# Mutating a helical minibinder against a Kwoniella cupin protein

The target is an (S)-ureidoglycine aminohydrolase cupin domain-containing protein from Kwoniella, and the sequence here may be just one domain of it. The site is a patch of strands and loops where hydrophobic side chains lie among charged ones.

Target sequence: MSSSSSTKGGTDKRIQIFHDVNQMPLVNTKPGAWVCDLGSAEISENPYTGGIFVKDELAEDLDSASFPVNEWKYILEGEWHMVQEGKKLIARPGDVVFVPKGAAFLSLKNPFKAFFVTNRGGVQHKTYLKAKL

Starting binder, 66 residues: MTDEEIDQLVEAMQEFMELIKTSDKSPDELADEYLKKQKDAGLKKAQMKFLKIFVNHEVKKFKEEN

In silico complex, binder last:
Amino acid sequence: MSSSSSTKGGTDKRIQIFHDVNQMPLVNTKPGAWVCDLGSAEISENPYTGGIFVKDELAEDLDSASFPVNEWKYILEGEWHMVQEGKKLIARPGDVVFVPKGAAFLSLKNPFKAFFVTNRGGVQHKTYLKAKL
Amino acid sequence: MTDEEIDQLVEAMQEFMELIKTSDKSPDELADEYLKKQKDAGLKKAQMKFLKIFVNHEVKKFKEEN
């Protein structure tokens, strides 16, 4: 009897464990920026996606005039350096960062790794990574 | 950007935040003049790109609060 591993449709009710996220395959979205969407909750009013974000030593400074989603990041490694409203902001391992939709800020090239949750769902992993970050 | 370029940008942002609070000029006029001032003072292309984003954001915020 064959077992199905398909998760089409977005109503999968199985508990998912993503072991060893440091070994997850990542998709390049911009120079030095890499993402893996791990899973999505497609609740009709409040969809969200969790994943891993990596910025490496080839990263460039990146500005945002109006951040397109609400996003939480938990910093796993390195430091996320930002500039907003005349202030330097630094998030370190163990820190949680909330970037509200509409935020205008400069994300500096410093390498870091984070777990994120962002308010989007139903988006193909590949499509979102190319369009949004 | 280098650390020095970031520091210059941060200083320019702080200066504009004070100017918009104290100037008699309209926010749009102030923004245009300030961006020209900083470009003429030698801020580089990358610094000016984000300074413009910041200044426009501050003007929008000021208009919504007043």

All structures and binding outcomes here come from computational prediction, and none has been measured at the bench.

On binder helix 1, V10, M13, Q14 and M17 follow the target stretch from V83 through the E85–G86 loop to K88, while I6 meets target L108. Helix 3 sets K49, F50 and I53 around target D63, H57 against target A104, and F54, E58 and K61 near target E85. Each round mutates the parent, meaning the best design so far, and is compared with it.

## 1. M13I

M13I, in helix 1, ranks worse than the parent and is dropped. Methionine lies across target V83, E85 and G86, whereas isoleucine reaches only G86. Binder F54 also shifts from target E85 to F105. The shorter, branched side chain probably lacks the reach to follow this loop.

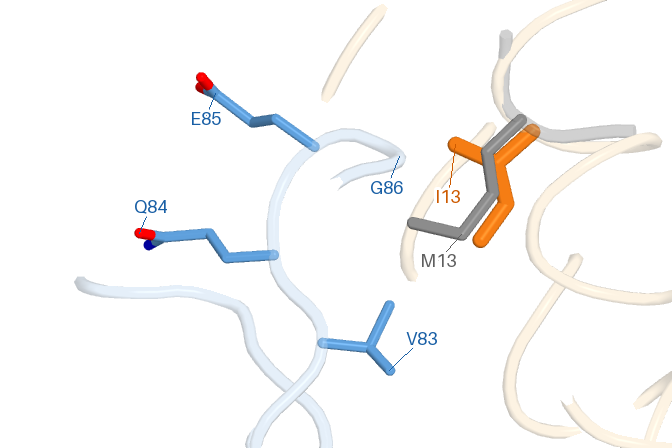
M13I beside target V83, E85 and G86, with the old side chain gray, the new one orange and target residues blue. Here and below, any dashes link polar atoms that lie close in one sampled model; the text counts only contacts that most of the models share.

## 2. F50W and E58Y

Together, F50W and E58Y in helix 3 leave the ranking about level, so the parent stays. Tryptophan keeps the phenylalanine's contacts with target D63, F105 and L106 and adds A104. Tyrosine rests against target E85, removing a close approach of negative charges. Binder M13, however, loses touch with target E85, and gains and losses may cancel.

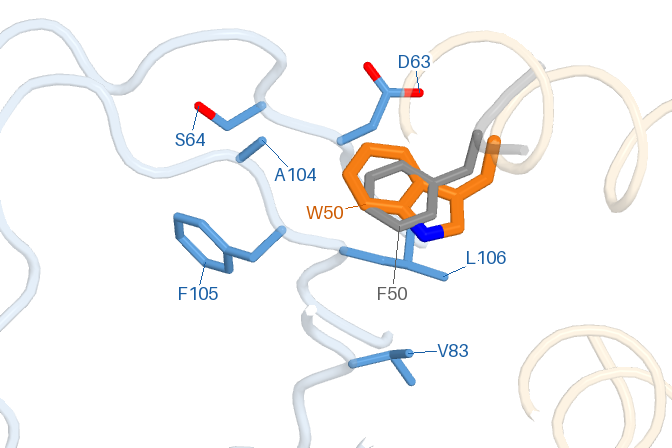
F50W among target D63, A104, F105 and L106.

## 3. D7G and M13L

D7G with M13L is expected to hurt badly, and neither is kept. In the parent, D7 forms a salt bridge with target K88 and M13 covers the target loop. The mutant cannot be placed reliably, so its contacts are unknown. Glycine removes the charge and may loosen helix 1, but the branched leucine could share the blame.

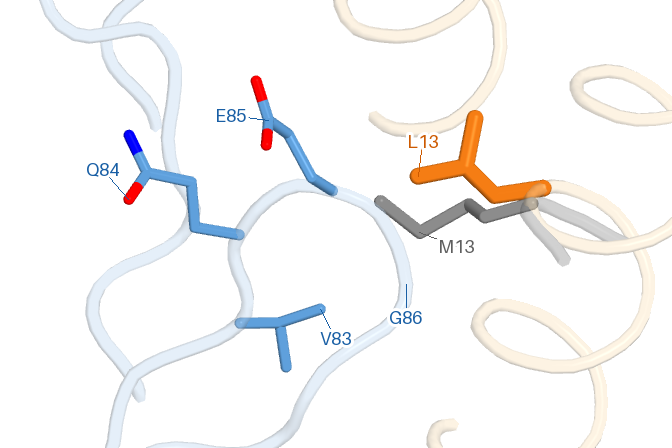
M13L near target V83, Q84, E85 and G86.

## 4. M17N and E58N

With M17N and E58N the design ranks worse, and the parent stands. M17 in helix 1 leans on target E85, while E58 in helix 3 puts a like charge near it. Both asparagines only graze that glutamate. Any relief from repulsion seems too small to pay for the lost packing, though the mutations are not separated here.

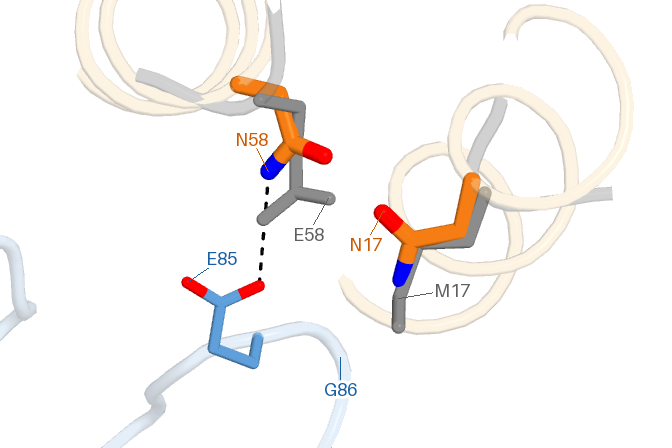
M17N and E58N beside target E85 and G86.

## 5. M17Q and F54V

The pairing of M17Q and F54V ranks worse and is set aside. Both original residues sit against target E85. Glutamine now hydrogen-bonds to its backbone, and binder H57 also gains a bond to E85, but valine makes no lasting target contact and binder M13 slips off E85. The new polar contacts apparently fail to replace the packing of the larger hydrophobic side chains.

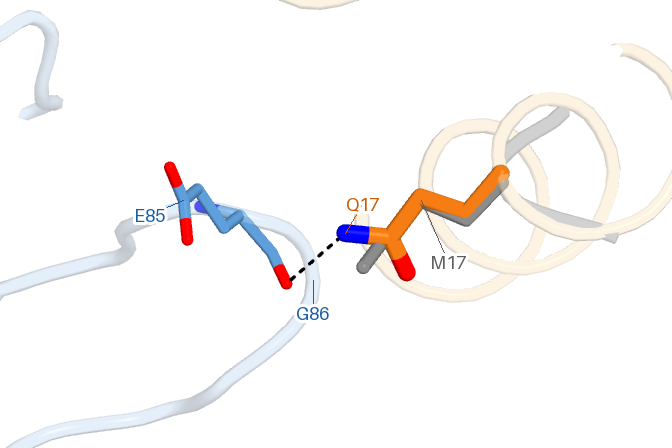
M17Q next to target E85 and G86.

## 6. L9V and I53V

L9V and I53V are expected to hurt, so the parent is unchanged. In helix 1, L9 just brushes target L106, and valine loses even that. In helix 3, V53 still meets target D63 and A65 as isoleucine does. Elsewhere, binder F50 gains target D61, but M1, M13 and K49 each give up some packing, suggesting that the smaller side chains subtly reseat the binder.

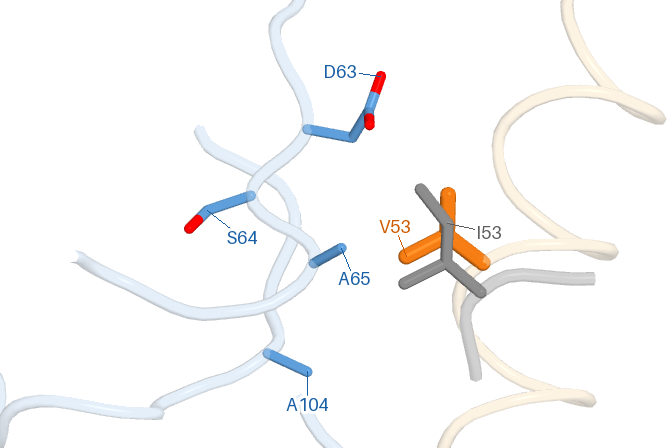
I53V with target D63, S64, A65 and A104.

## 7. M13I and F54Y

Combining M13I with F54Y ranks far worse, and both are discarded. The parent's M13 and F54 touch target E85 from different helices, while the mutant has no dependable docked position. Since M13I alone costs less, the tyrosine appears to add harm, perhaps because its hydroxyl fits poorly beside the target loop.

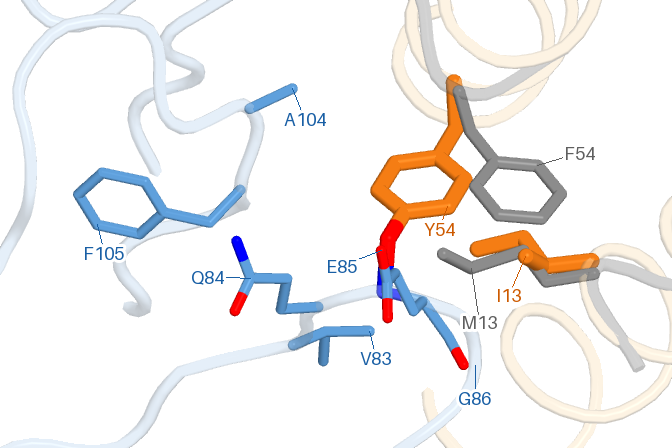
F54Y and M13I around target V83, E85, G86 and F105.

## 8. F50I

On its own, F50I ranks far worse and is rejected. The phenylalanine in helix 3 spans target D63, F105 and L106, and with isoleucine the prediction no longer settles on a binding mode. Hydrophobicity alone seems insufficient, and the size and flat shape of the phenyl ring probably matter.

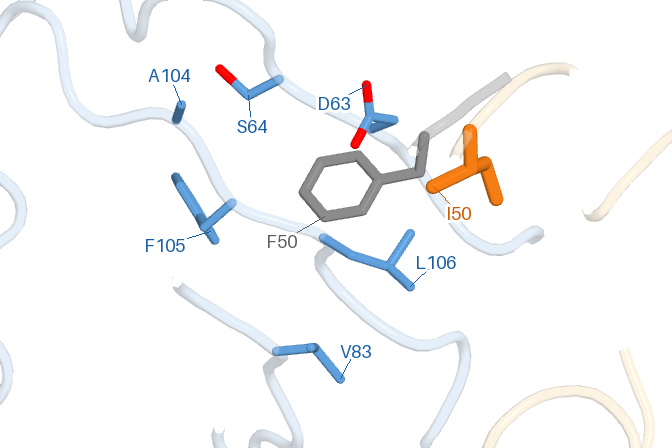
F50I facing target D63, F105 and L106.

## 9. F50W

F50W alone is expected to hurt severely, so the parent keeps F50. No trustworthy arrangement replaces the phenylalanine's fit against target D63, F105 and L106. Yet the same tryptophan is tolerated alongside E58Y in round 2. The larger ring may fit only in some contexts, and the contacts do not explain how position 58 compensates.

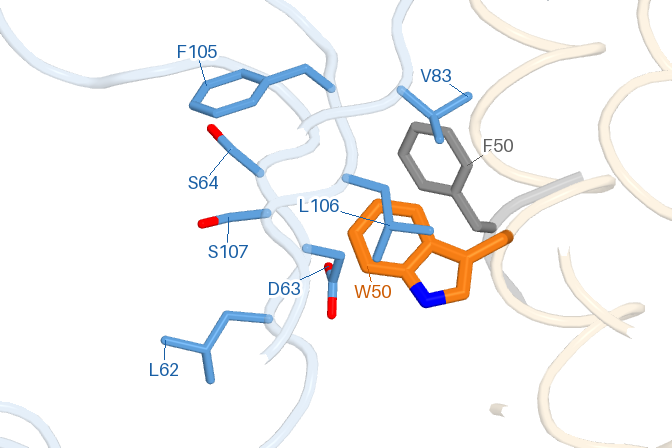
F50W alongside target L62, D63, F105 and L106.

## 10. H57L

H57L, in helix 3, makes little difference to the ranking and is not carried forward. Histidine rests on target A104, whereas leucine only skims A65 and A104. Weakening this contact at no clear cost suggests that it contributes little.

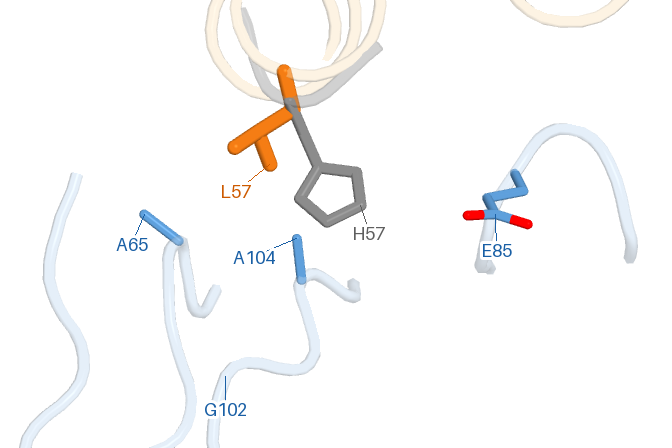
H57L near target A65, E85 and A104.

## 11. M1L and F54Y

A far worse ranking follows M1L with F54Y, and neither is retained. At the binder's N-terminus, M1 hydrogen-bonds through its backbone to target D61 and touches L106, while F54 meets target E85. The mutant's placement is too uncertain to read. Leucine could in principle keep a backbone bond, and F54Y also features in round 7, so suspicion leans toward the tyrosine without isolating it.

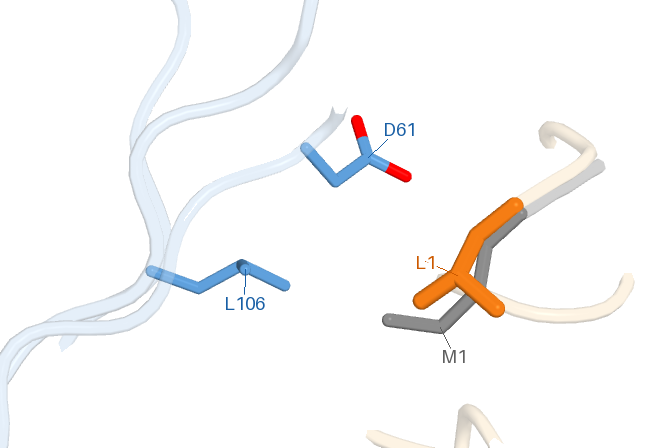
M1L beside target D61 and L106.

## 12. M17Y and K49N

M17Y plus K49N ranks far below the parent, which stays. Asparagine cannot reproduce the salt bridge from K49 to target D63, and tyrosine puts a rigid ring where flexible M17 meets target E85. Either could be costly, and with no reliable model of the complex the cause remains open.

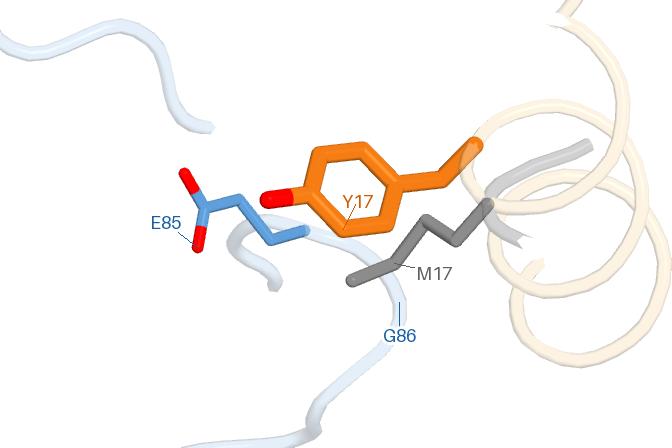
M17Y by target E85 and G86.

## 13. Q14M

Q14M, in helix 1, is expected to hurt greatly and is dropped. Glutamine lies against target G86 and hydrogen-bonds to its backbone, whereas methionine makes only glancing contact. The side chains are similar in length, so the missing amide is the likely cause. Glycine leaves its backbone accessible, which suits a polar partner.

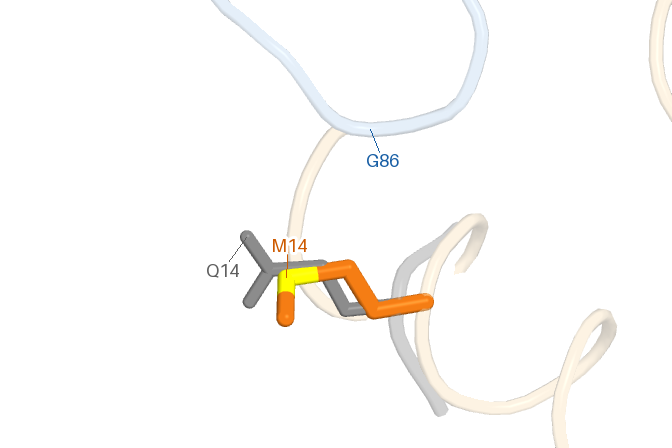
Q14M opposite target G86.

## 14. M13Q

M13Q ranks better and becomes the new parent. Methionine offers only packing against target V83, E85 and G86. Glutamine keeps the contact with G86 and hydrogen-bonds to the backbone of both E85 and G86. Unlike isoleucine or leucine, it preserves methionine's long, flexible reach, and its amide probably suits the loop's exposed peptide groups better.

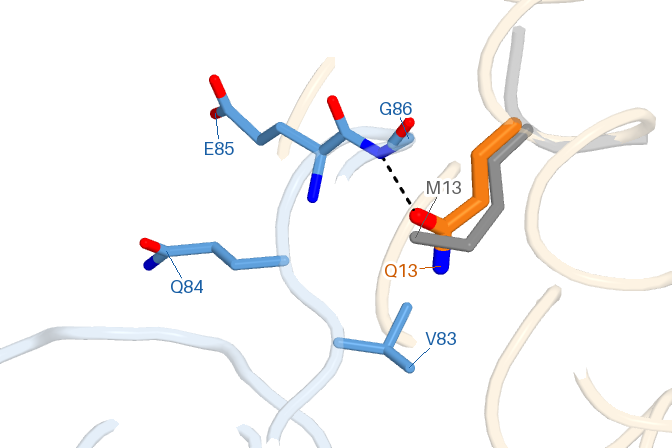
M13Q with target V83, Q84, E85 and G86.

## 15. F50L and H57S

Added to the Q13 parent, F50L and H57S rank far worse and are left behind. They remove the helix 3 rings that face target D63, L106 and A104, and no convincing bound position emerges. Given the earlier single mutations at these positions, F50L is the likelier cause, although serine is not tested alone.

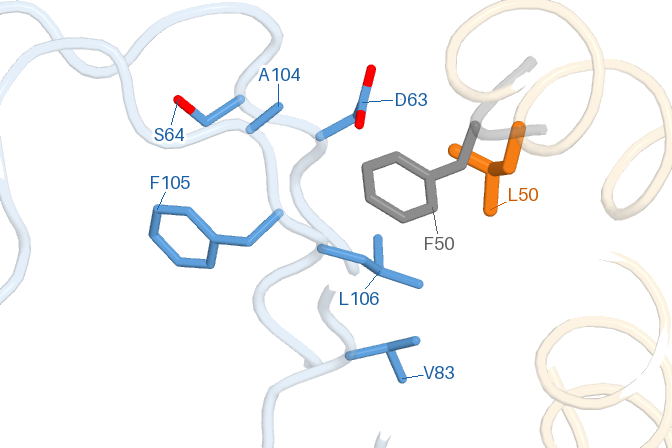
F50L amid target D63, A104, F105 and L106.

## 16. I6V and L9Y

I6V and L9Y, both in helix 1, are expected to help, and they join Q13 in the parent. Valine keeps the isoleucine's contact with target L108 and adds K88. Where leucine hardly reaches target L106, tyrosine lies against both V83 and L106, plausibly covering more of the hydrophobic strand surface, though the credit belongs to the pair.

The rest of the interface adjusts. Binder F50 gains target D61, M1 leaves target L106, Q13 loses its bond to the target E85 backbone, and K49 loses its salt bridge with target D63.

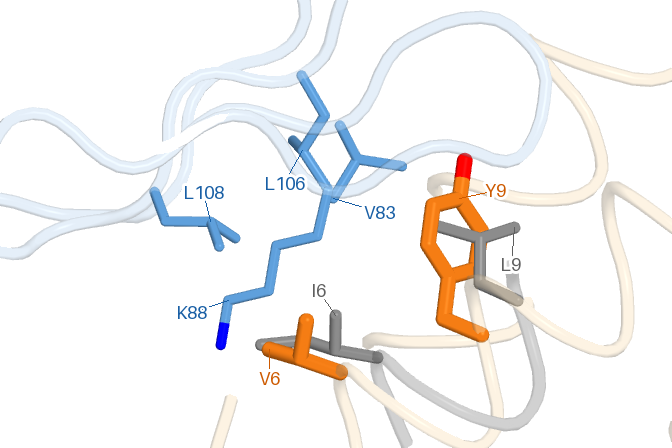
I6V and L9Y against target V83, K88, L106 and L108.

## The final design

The best design carries I6V, L9Y and M13Q. It ranks far better than the start, and its interface is predicted with confidence.

Final sequence: MTDEEVDQYVEAQQEFMELIKTSDKSPDELADEYLKKQKDAGLKKAQMKFLKIFVNHEVKKFKEEN

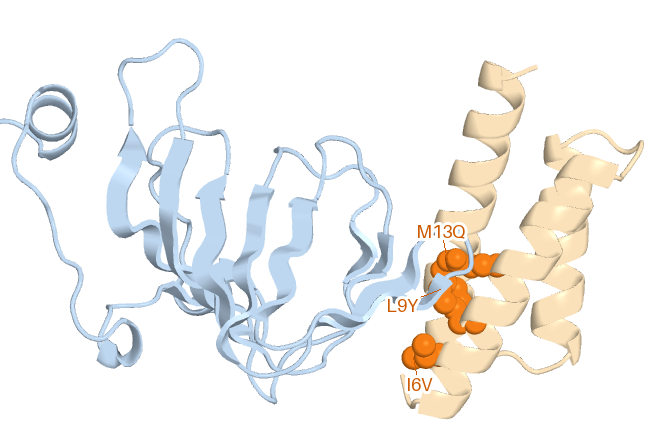
The whole final complex, with the target pale blue, the binder pale orange and the side chains changed by I6V, L9Y and M13Q as orange spheres.

## What this target wants from a binder

Along binder helix 1, the predictions favor glutamines at 13 and 14, whose amides reach the backbone of target G86. They also favor V6 and Y9 together, which join V10 in covering target V83, L106 and L108.

On helix 3, they favor phenylalanine at 50, set against target D61, D63 and L106, with I53 beside it. Target E85 is met by packing from binder M17 and a salt bridge from binder K61. Position 57 tolerates leucine, and the best design does without the K49 salt bridge.

The clearest things to avoid are isoleucine at 13, methionine at 14, and an aliphatic residue or an unaccompanied tryptophan mutation at 50. Replacing M17 or F54, or putting glycine at 7, also looks unfavorable, although that evidence comes only from paired mutations.